# Nanobody substitutions against a Trichoplax ADF-H domain

The target was an ADF-H domain-containing protein from Trichoplax.

Target sequence: MTSGVTLGENVLSTYDDCQLRHKYKFILFKLNDNKTQIVVEDAVTEGSYEDLLARLPEDDGRFAVYDFQYFTADGGERNKLVLIAWVPDTAKIKVKMVYASSKENLKKELNGIHLHVQATDKDELDKDDILSKLSAGGSK

Starting nanobody, numbered sequentially: QVQLVESGGGLVQPGGRLRLSCAASGFTWKKSDLQWYRQSPGTERELVAAILASTGKPDYGDSVKGRFTISRDNAKTTVYLEMNSLKPEDTATYYCSAIEGLKLYWGRGTQVTVSS

The two are predicted to dock like this:
């Protein structure tokens, strides 16, 4: 049972554009000012994973979806979506509680996520580590 | 398996005191944020008090600041809420909660009723 945070009007449509149409390289989600809704902060058509990491605040939380591309051993291109829950240890407890209580609702609503990553510092979001987990859990 | 078991609720007169306890097991206690929430009928759950694992510092909702004290006993893996100067507005079900990373755990709640 969720704790009262809802998805903003454009969250699902923006995610569908990313998942189904590959329109965005990544999406940033945040809580609105009164912490009642998850809203789209930005949807980026061309950007690197490092660009996403640079957007993560030191004292506040974010959810993000990034479209990781990699190649299988036979040369096939794969795209796998990763949901990142960024909640740094320096965030206020109310922020941590709202992001923690919102995670399960967001996961239920965002179909097609291949890997869920939770991080309190950027060392936990190492690109090669994520790519390794995507390869290990998938096909060759 | 995770357990959070609240106790210490009851009926008390305005101006009275109560101590709530929450015995915890089944998760990494040292790395978990610990908190109390409350909910009155017809309202959303409201943060009452919290202790961050990272700093050990307490934080309080505005309506209880100065009257309530949260504490923890690491040896007993128990979190407490000392409630002083109770008001009828404090009447609610009080829930113990823990955050282990982004895993959120809830207790079943204990009722506190402040009435003449």
């Amino acid at each position: 049972m969720t704790s009262g945070v809802t998805l903003g009007e454009n969250v699902l449509s923006t995610y569908d554009d990313c998942q189904l149409r590959h329109k965005y390289k990544f999406i940033l989600f945040k809580l609105n000012d009164n912490k009642t809704q998850i809203v789209v902060e930005d949807a980026v058509t061309e950007g690197s994973y490092e660009d996403l990491l640079a957007r993560l605040p030191e004292d506040d939380g974010r959810f993000a979806v990034y479209d990781f591309q990699y190649f299988t051993a036979d040369g096939g291109e794969r795209n796998k979506l990763v949901l990142i829950a960024w909640v740094p240890d320096t965030a206020k407890i109310k922020v941590k509680m709202v992001y923690a209580s919102s995670k399960e609702n967001l996961k239920k609503e965002l179909n097609g996520i291949h890997l869920h990553v939770q991080a309190t510092d950027k060392d936990e979001l190492d690109k090669d580590d994520i790519l390794s987990k995507l390869s290990a859990g998938g096909s060759k | 398996q995770v357990q959070l078991v609240e106790s210490g609720g009851g009926l008390v007169q305005p101006g009275g005191r109560l101590r709530l306890s929450c015995a915890a097991s089944g998760f990494t206690w040292k790395k978990s944020d610990l908190q109390w929430y409350r909910q009155s009928p017809g309202t959303e759950r409201e943060l009452v008090a919290a202790i961050l694992a990272s700093t050990g510092k307490p934080d309080y909702g505005d309506s209880v600041k100065g009257r309530f004290t949260i504490s923890r006993d690491n040896a007993k893996t128990t979190v407490y809420l000392e409630m002083n100067s109770l008001k009828p507005e404090d009447t609610a079900t009080y829930y113990c909660s823990a955050i282990e990373g982004l895993k959120l755990y809830w207790g079943r709640g204990t009722q506190v009723t402040v009435s003449s």

All structures and binding effects here are model predictions, and experiments might show something different.

## CDR3 and CDR2 along the Ile93–Met97 helix

The first mutant, S97T/G101S/L104M, changed CDR3. Binder Ser97 grazed target Met97, Gly101 had no steady partner, and Leu104 rested against target Met97 and Ser101. Predicted binding was weaker than for the start, which remained the working design. No reliable pose emerged, so no single substitution could be blamed.

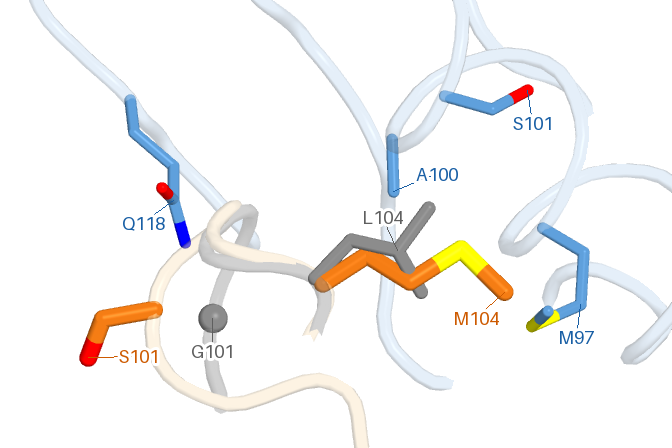
L104M and G101S, overlaid on the earlier pose near target Met97 and Gln118, with old side chains gray, new ones orange and the target blue. The close-ups each come from a single predicted structure, whose polar contacts are dashed; a bond that most other predictions lack is treated as absent in the text.

L52V/L102S shrank two binder leucines. Leu52 in CDR2 touched target Ile93, while Leu102 in CDR3 lay against target Ala85, Val87, Ala100, Lys103 and Gln118. Predicted affinity fell, and the pair was dropped. The pose was uncertain, but serine probably covered that partly hydrophobic patch poorly.

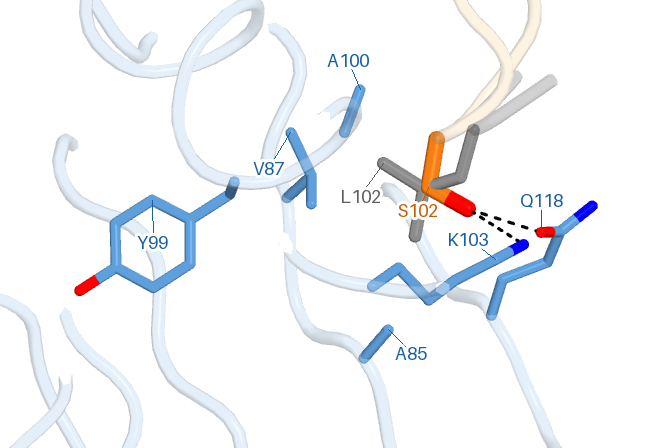
L102S near target Ala85, Val87 and Ala100.

S54V replaced a CDR2 serine that brushed target Asp89. Predicted affinity was essentially unchanged, and the working design kept serine. Valine made fuller contact with Asp89, to no evident benefit.

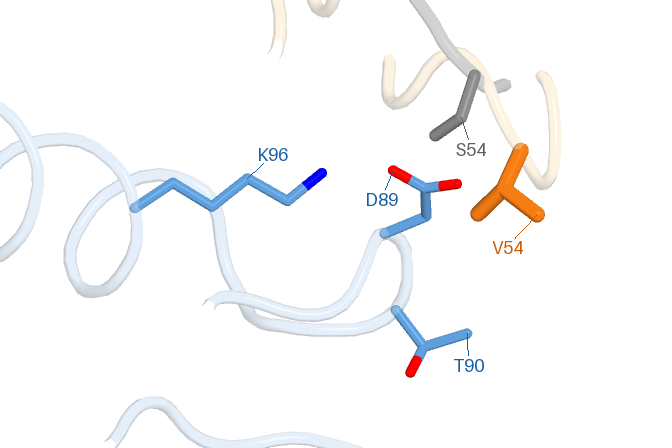
S54V beside target Asp89 and Thr90.

D59I/L102F paired a CDR2 aspartate lacking steady contacts with the leucine on the target's Val87 patch. The combination was expected to reduce affinity and was discarded. It could not be placed reliably; the ring may have been too bulky, though D59I could also have contributed.

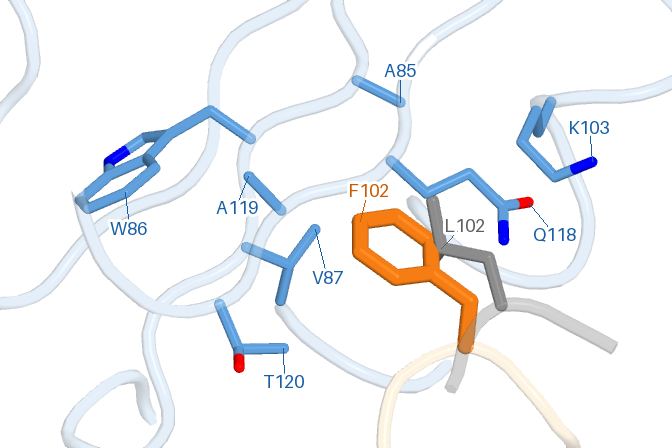
L102F near target Val87, Lys103 and Gln118.

In A50P/S97T/L104F, the original Ala50 touched target Ile93, while binder Ser97 and Leu104 faced target Met97. Predicted binding was weaker, so the start stayed. The binding mode was unresolved. Proline, which lacks a backbone NH, may have disturbed the nanobody's own strand.

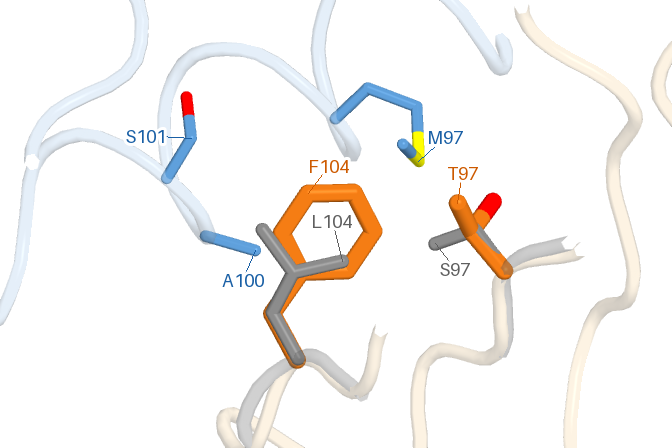
L104F and S97T, overlaid on the earlier pose near target Met97.

## CDR2 at the Asp89 loop, with neighboring positions

L52F changed only the leucine against target Ile93. Predicted affinity was lower, and leucine stayed. No dependable pose was found, perhaps because a rigid ring fitted this spot poorly.

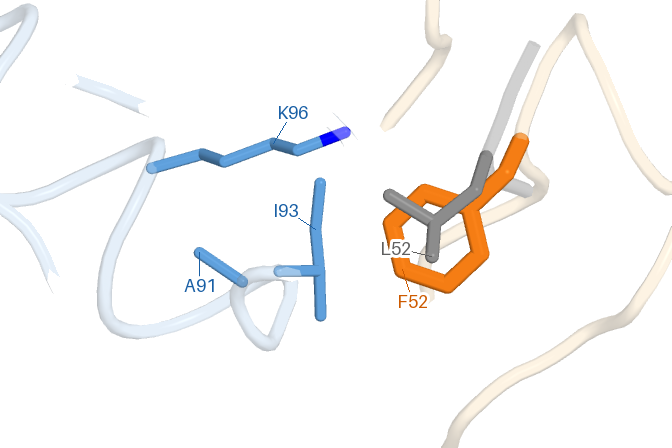
L52F, overlaid on the earlier pose near target Ala91, Ile93 and Lys96.

L52R/S54V/K103N revisited Leu52 on target Ile93 and Ser54 near target Asp89, and replaced the binder's Lys103, a CDR3 residue without a steady partner. Predicted binding was stronger, and this became the working design. Arg52 kept the Ile93 contact and hydrogen-bonded to the backbone of target Asp89 and Ala91, despite the like charge of target Lys96 nearby. Binder Asn103 hydrogen-bonded to target Lys103. These bonds plausibly explained the gain, since Val54 only grazed Asp89 and had been neutral alone.

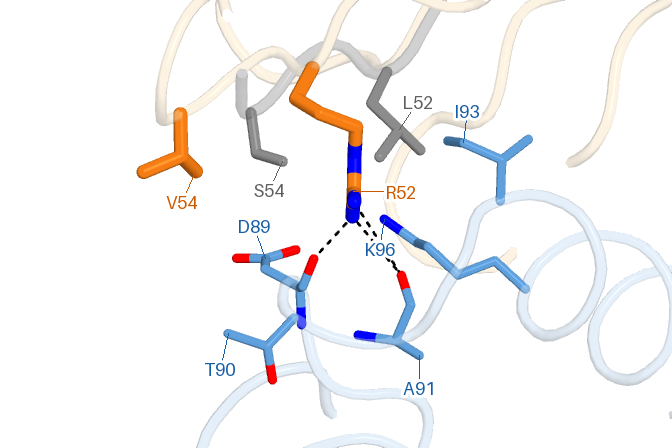
L52R and S54V beside target Asp89, Ala91, Ile93 and Lys96.

Q35L/L104A altered Gln35 in CDR1, then touching target Ile93, and Leu104, on target Met97. Predicted affinity rose, and both were carried forward. Leu35 reached Ile93 and Met97, Ala104 still met Met97, and binder Leu102 gained target Ala119. The smaller residue at 104 may have let CDR3 settle differently, though the effects were not separated.

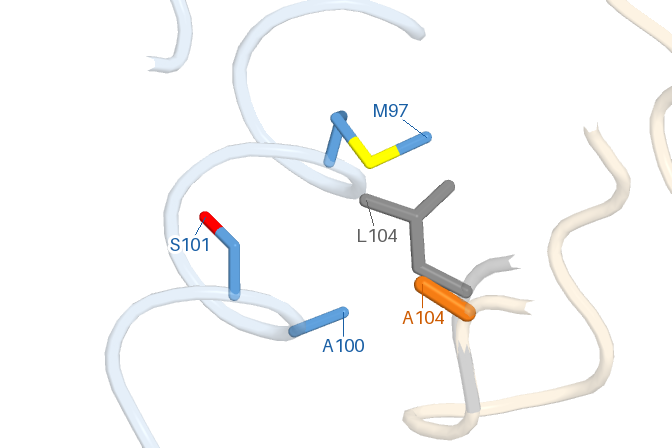
L104A near target Met97, Ala100 and Ser101.

I99V/N103S shortened two CDR3 side chains. Ile99 lay against target Lys96 and Met97, and Asn103 now hydrogen-bonded to target Lys103 and Gln118. Predicted binding was much weaker, and neither was kept. With no trustworthy pose, a reasonable guess was that the shorter residues could not reach their partners.

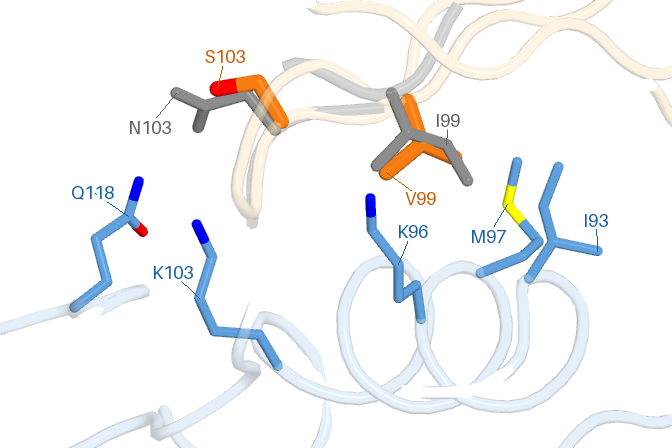
I99V and N103S near target Lys96, Met97, Lys103 and Gln118.

L35F/R52K replaced the leucine on target Ile93 and Met97 and the arginine bonded to the target's loop backbone. Predicted affinity fell, leaving the working design as it was. Phe35 and Lys52 preserved those contacts, and binder Ile99 gained target Ala100, but Ala104 lost Met97. The larger ring may have shifted CDR3, although the contacts gave no clear explanation.

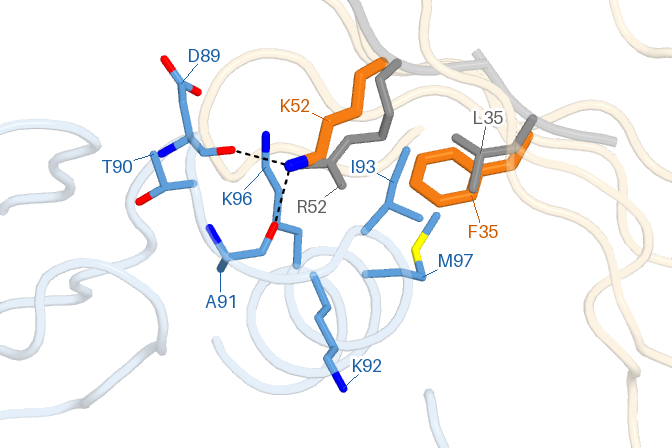
R52K and L35F near target Asp89, Ala91, Ile93 and Met97.

L35Q/A53F/L102V reverted Leu35, which touched target Ile93 and Met97, and changed Ala53 in CDR2, which had no steady contact. It also trimmed Leu102, on target Ala85, Val87, Gln118 and Ala119. The trio was expected to enhance affinity and became the working design. Gln35 retained only Ile93, while Phe53 lay against target Asp89. Val102 touched Val87, Lys103 and Gln118, preserving a backbone hydrogen bond to target Lys103. The added aromatic surface may have helped.

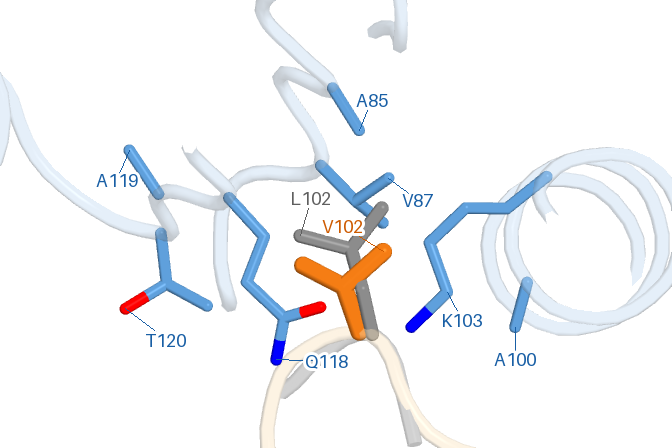
L102V among target Val87, Lys103 and Gln118.

F53H then swapped the ring resting on target Asp89. Predicted affinity was lower, so phenylalanine stayed. Histidine made only glancing contact, suggesting that the larger, less polar ring covered this loop better.

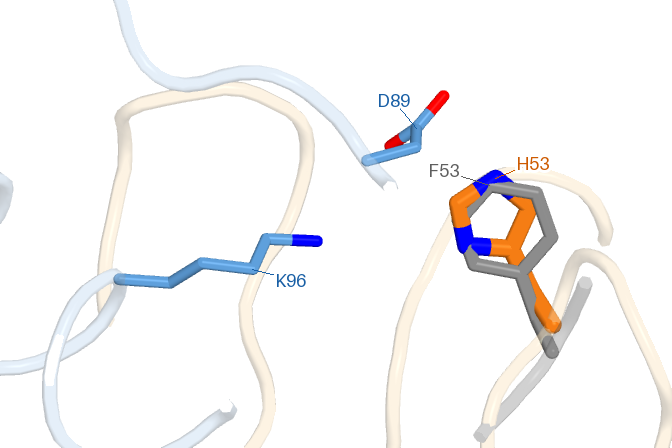
F53H near target Asp89 and Lys96.

## CDR3 and the contacts around Lys96

G101K added a side chain where the binder's glycine had skimmed target Lys96 and Thr120. Predicted binding was much stronger, and the substitution joined the working design. Lys101 formed a salt bridge with target Glu124, hydrogen-bonded to the Gln118 backbone, and lay along Gln118 and Thr120. Neighboring Val102 gained target Ala85 and Ala100, plus a backbone hydrogen bond to Gln118. Lysine's reach and charge apparently anchored this stretch of CDR3.

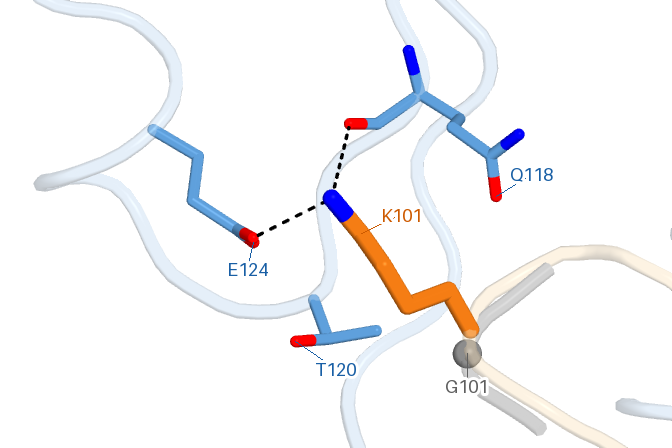
G101K beside target Gln118, Thr120 and Glu124.

D33L/Q35K/R52K changed three binder residues around target Ile93. Asp33 in CDR1 touched it and formed a salt bridge with target Lys96, Gln35 grazed it, and Arg52 also held the loop backbone. Predicted affinity fell sharply, and the mutant was discarded. No convincing pose resulted. Removing an acid while adding positive charge near Lys96 was a likely cause.

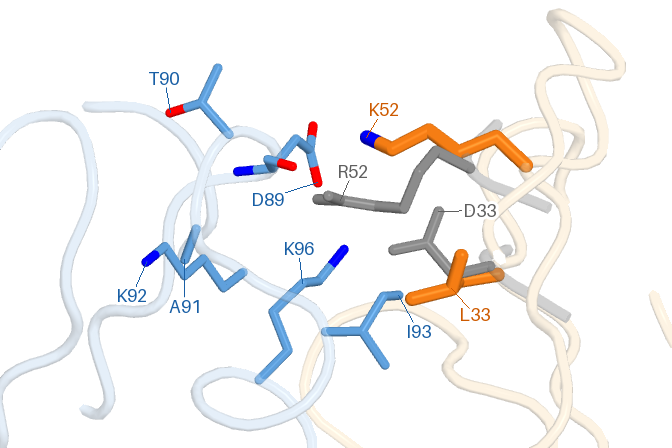
R52K and D33L, overlaid on the earlier pose near target Ile93 and Lys96.

A50V/R52A/V102H replaced Ala50, now just brushing target Ile93, Arg52 with its backbone bonds, and Val102 on the target's Val87 patch. Predicted affinity was far lower, so none was retained. Val50 and Ala52 touched Ile93, but the loop hydrogen bonds vanished. His102 bonded to the target's Ala119 backbone while giving up Ala85, Val87 and Ala100, and binder Lys101 and Asn103 each lost a Gln118 contact. The losses probably outweighed the additions.

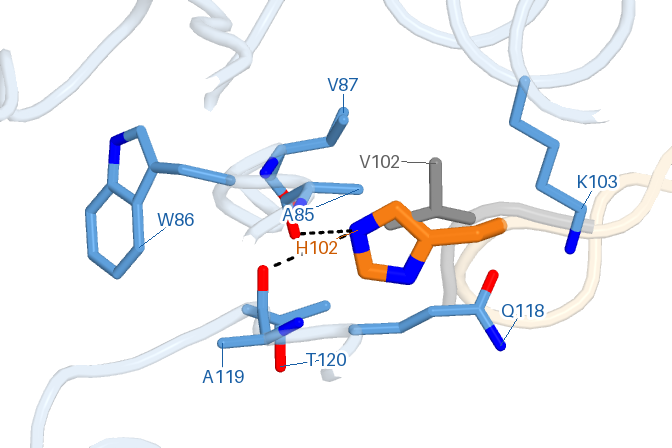
V102H near target Val87, Gln118 and Ala119.

K101I/A104R exchanged the lysine paired with target Glu124 and the alanine on target Met97. It was expected to reduce affinity greatly and was set aside. The model found no dependable placement. Isoleucine cannot form the salt bridge, and arginine probably suited the methionine surface poorly.

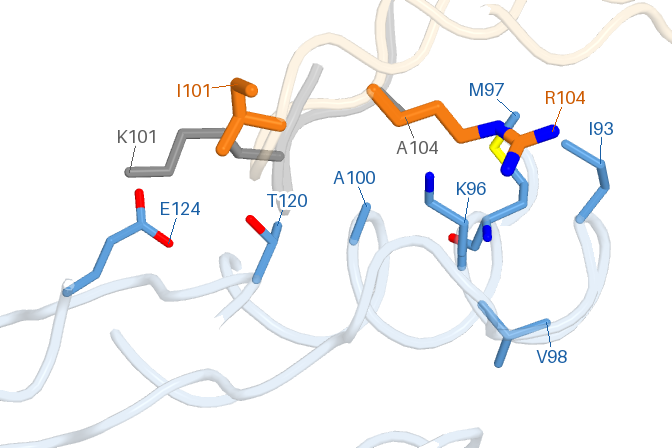
K101I and A104R, overlaid on the earlier pose near target Met97 and Glu124.

A50G/I99Q altered the alanine near target Ile93 and the isoleucine against target Lys96 and Met97. Predicted binding was far weaker, and the working design stood. The pose was again uncertain; a polar amide may have been a poor replacement for isoleucine's hydrophobic surface.

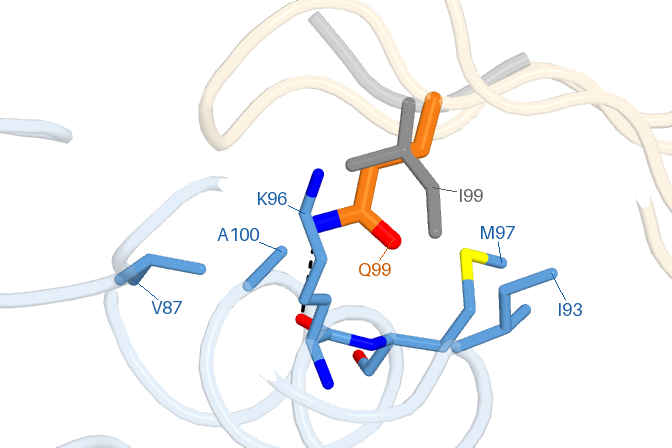
I99Q near target Lys96 and Met97.

A50G/F53N/S97T changed binder Ala50 and Ser97, lightly touching target Ile93 and Met97 respectively, and Phe53 on target Asp89. Predicted affinity fell, and these were left out. Thr97 met Met97 more fully, but Ala104 shifted from Met97 to target Ala100, and Asp33 lost its Ile93 contact. Neither Asn53 nor Val54 held Asp89, consistent with the ring mattering there.

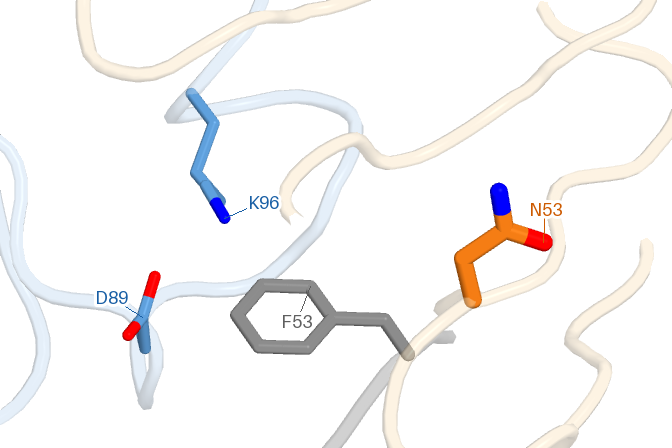
F53N near target Asp89 and Lys96.

## What the target wants from a binder

The best design carried L52R/A53F/S54V/G101K/L102V/K103N/L104A. Its predicted binding was much stronger than the start's, and its interface was modelled with confidence.

Final sequence: QVQLVESGGGLVQPGGRLRLSCAASGFTWKKSDLQWYRQSPGTERELVAAIRFVTGKPDYGDSVKGRFTISRDNAKTTVYLEMNSLKPEDTATYYCSAIEKVNAYWGRGTQVTVSS

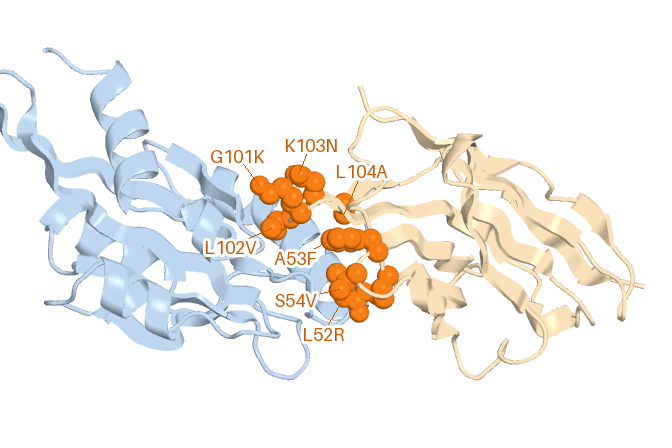
The final complex, with the target pale blue, the binder pale orange and side chains differing from the start as orange spheres.

The predictions favored hydrophobic cover for the target's Ile93–Met97 helix, supplied by binder Ile99, Ala104 and framework Tyr37, Leu47 and Trp106, with an acid at binder position 33 opposite target Lys96. At the target's Asp89–Ala91 loop, they favored Arg52 for backbone hydrogen bonds and Phe53 for packing, while serine and valine performed alike at 54.

In CDR3, the clearest predicted gain came from Lys101 reaching target Glu124. Beside it, the models favored a compact aliphatic residue at 102 for the target's Val87 patch, and Asn103 to hydrogen-bond with target Lys103 and Gln118.

Single substitutions argued against phenylalanine at 52 and histidine at 53. Combined mutants argued, less conclusively, against polar or aromatic residues at 102, bulky residues at 104, changing Ile99, and giving up either salt bridge.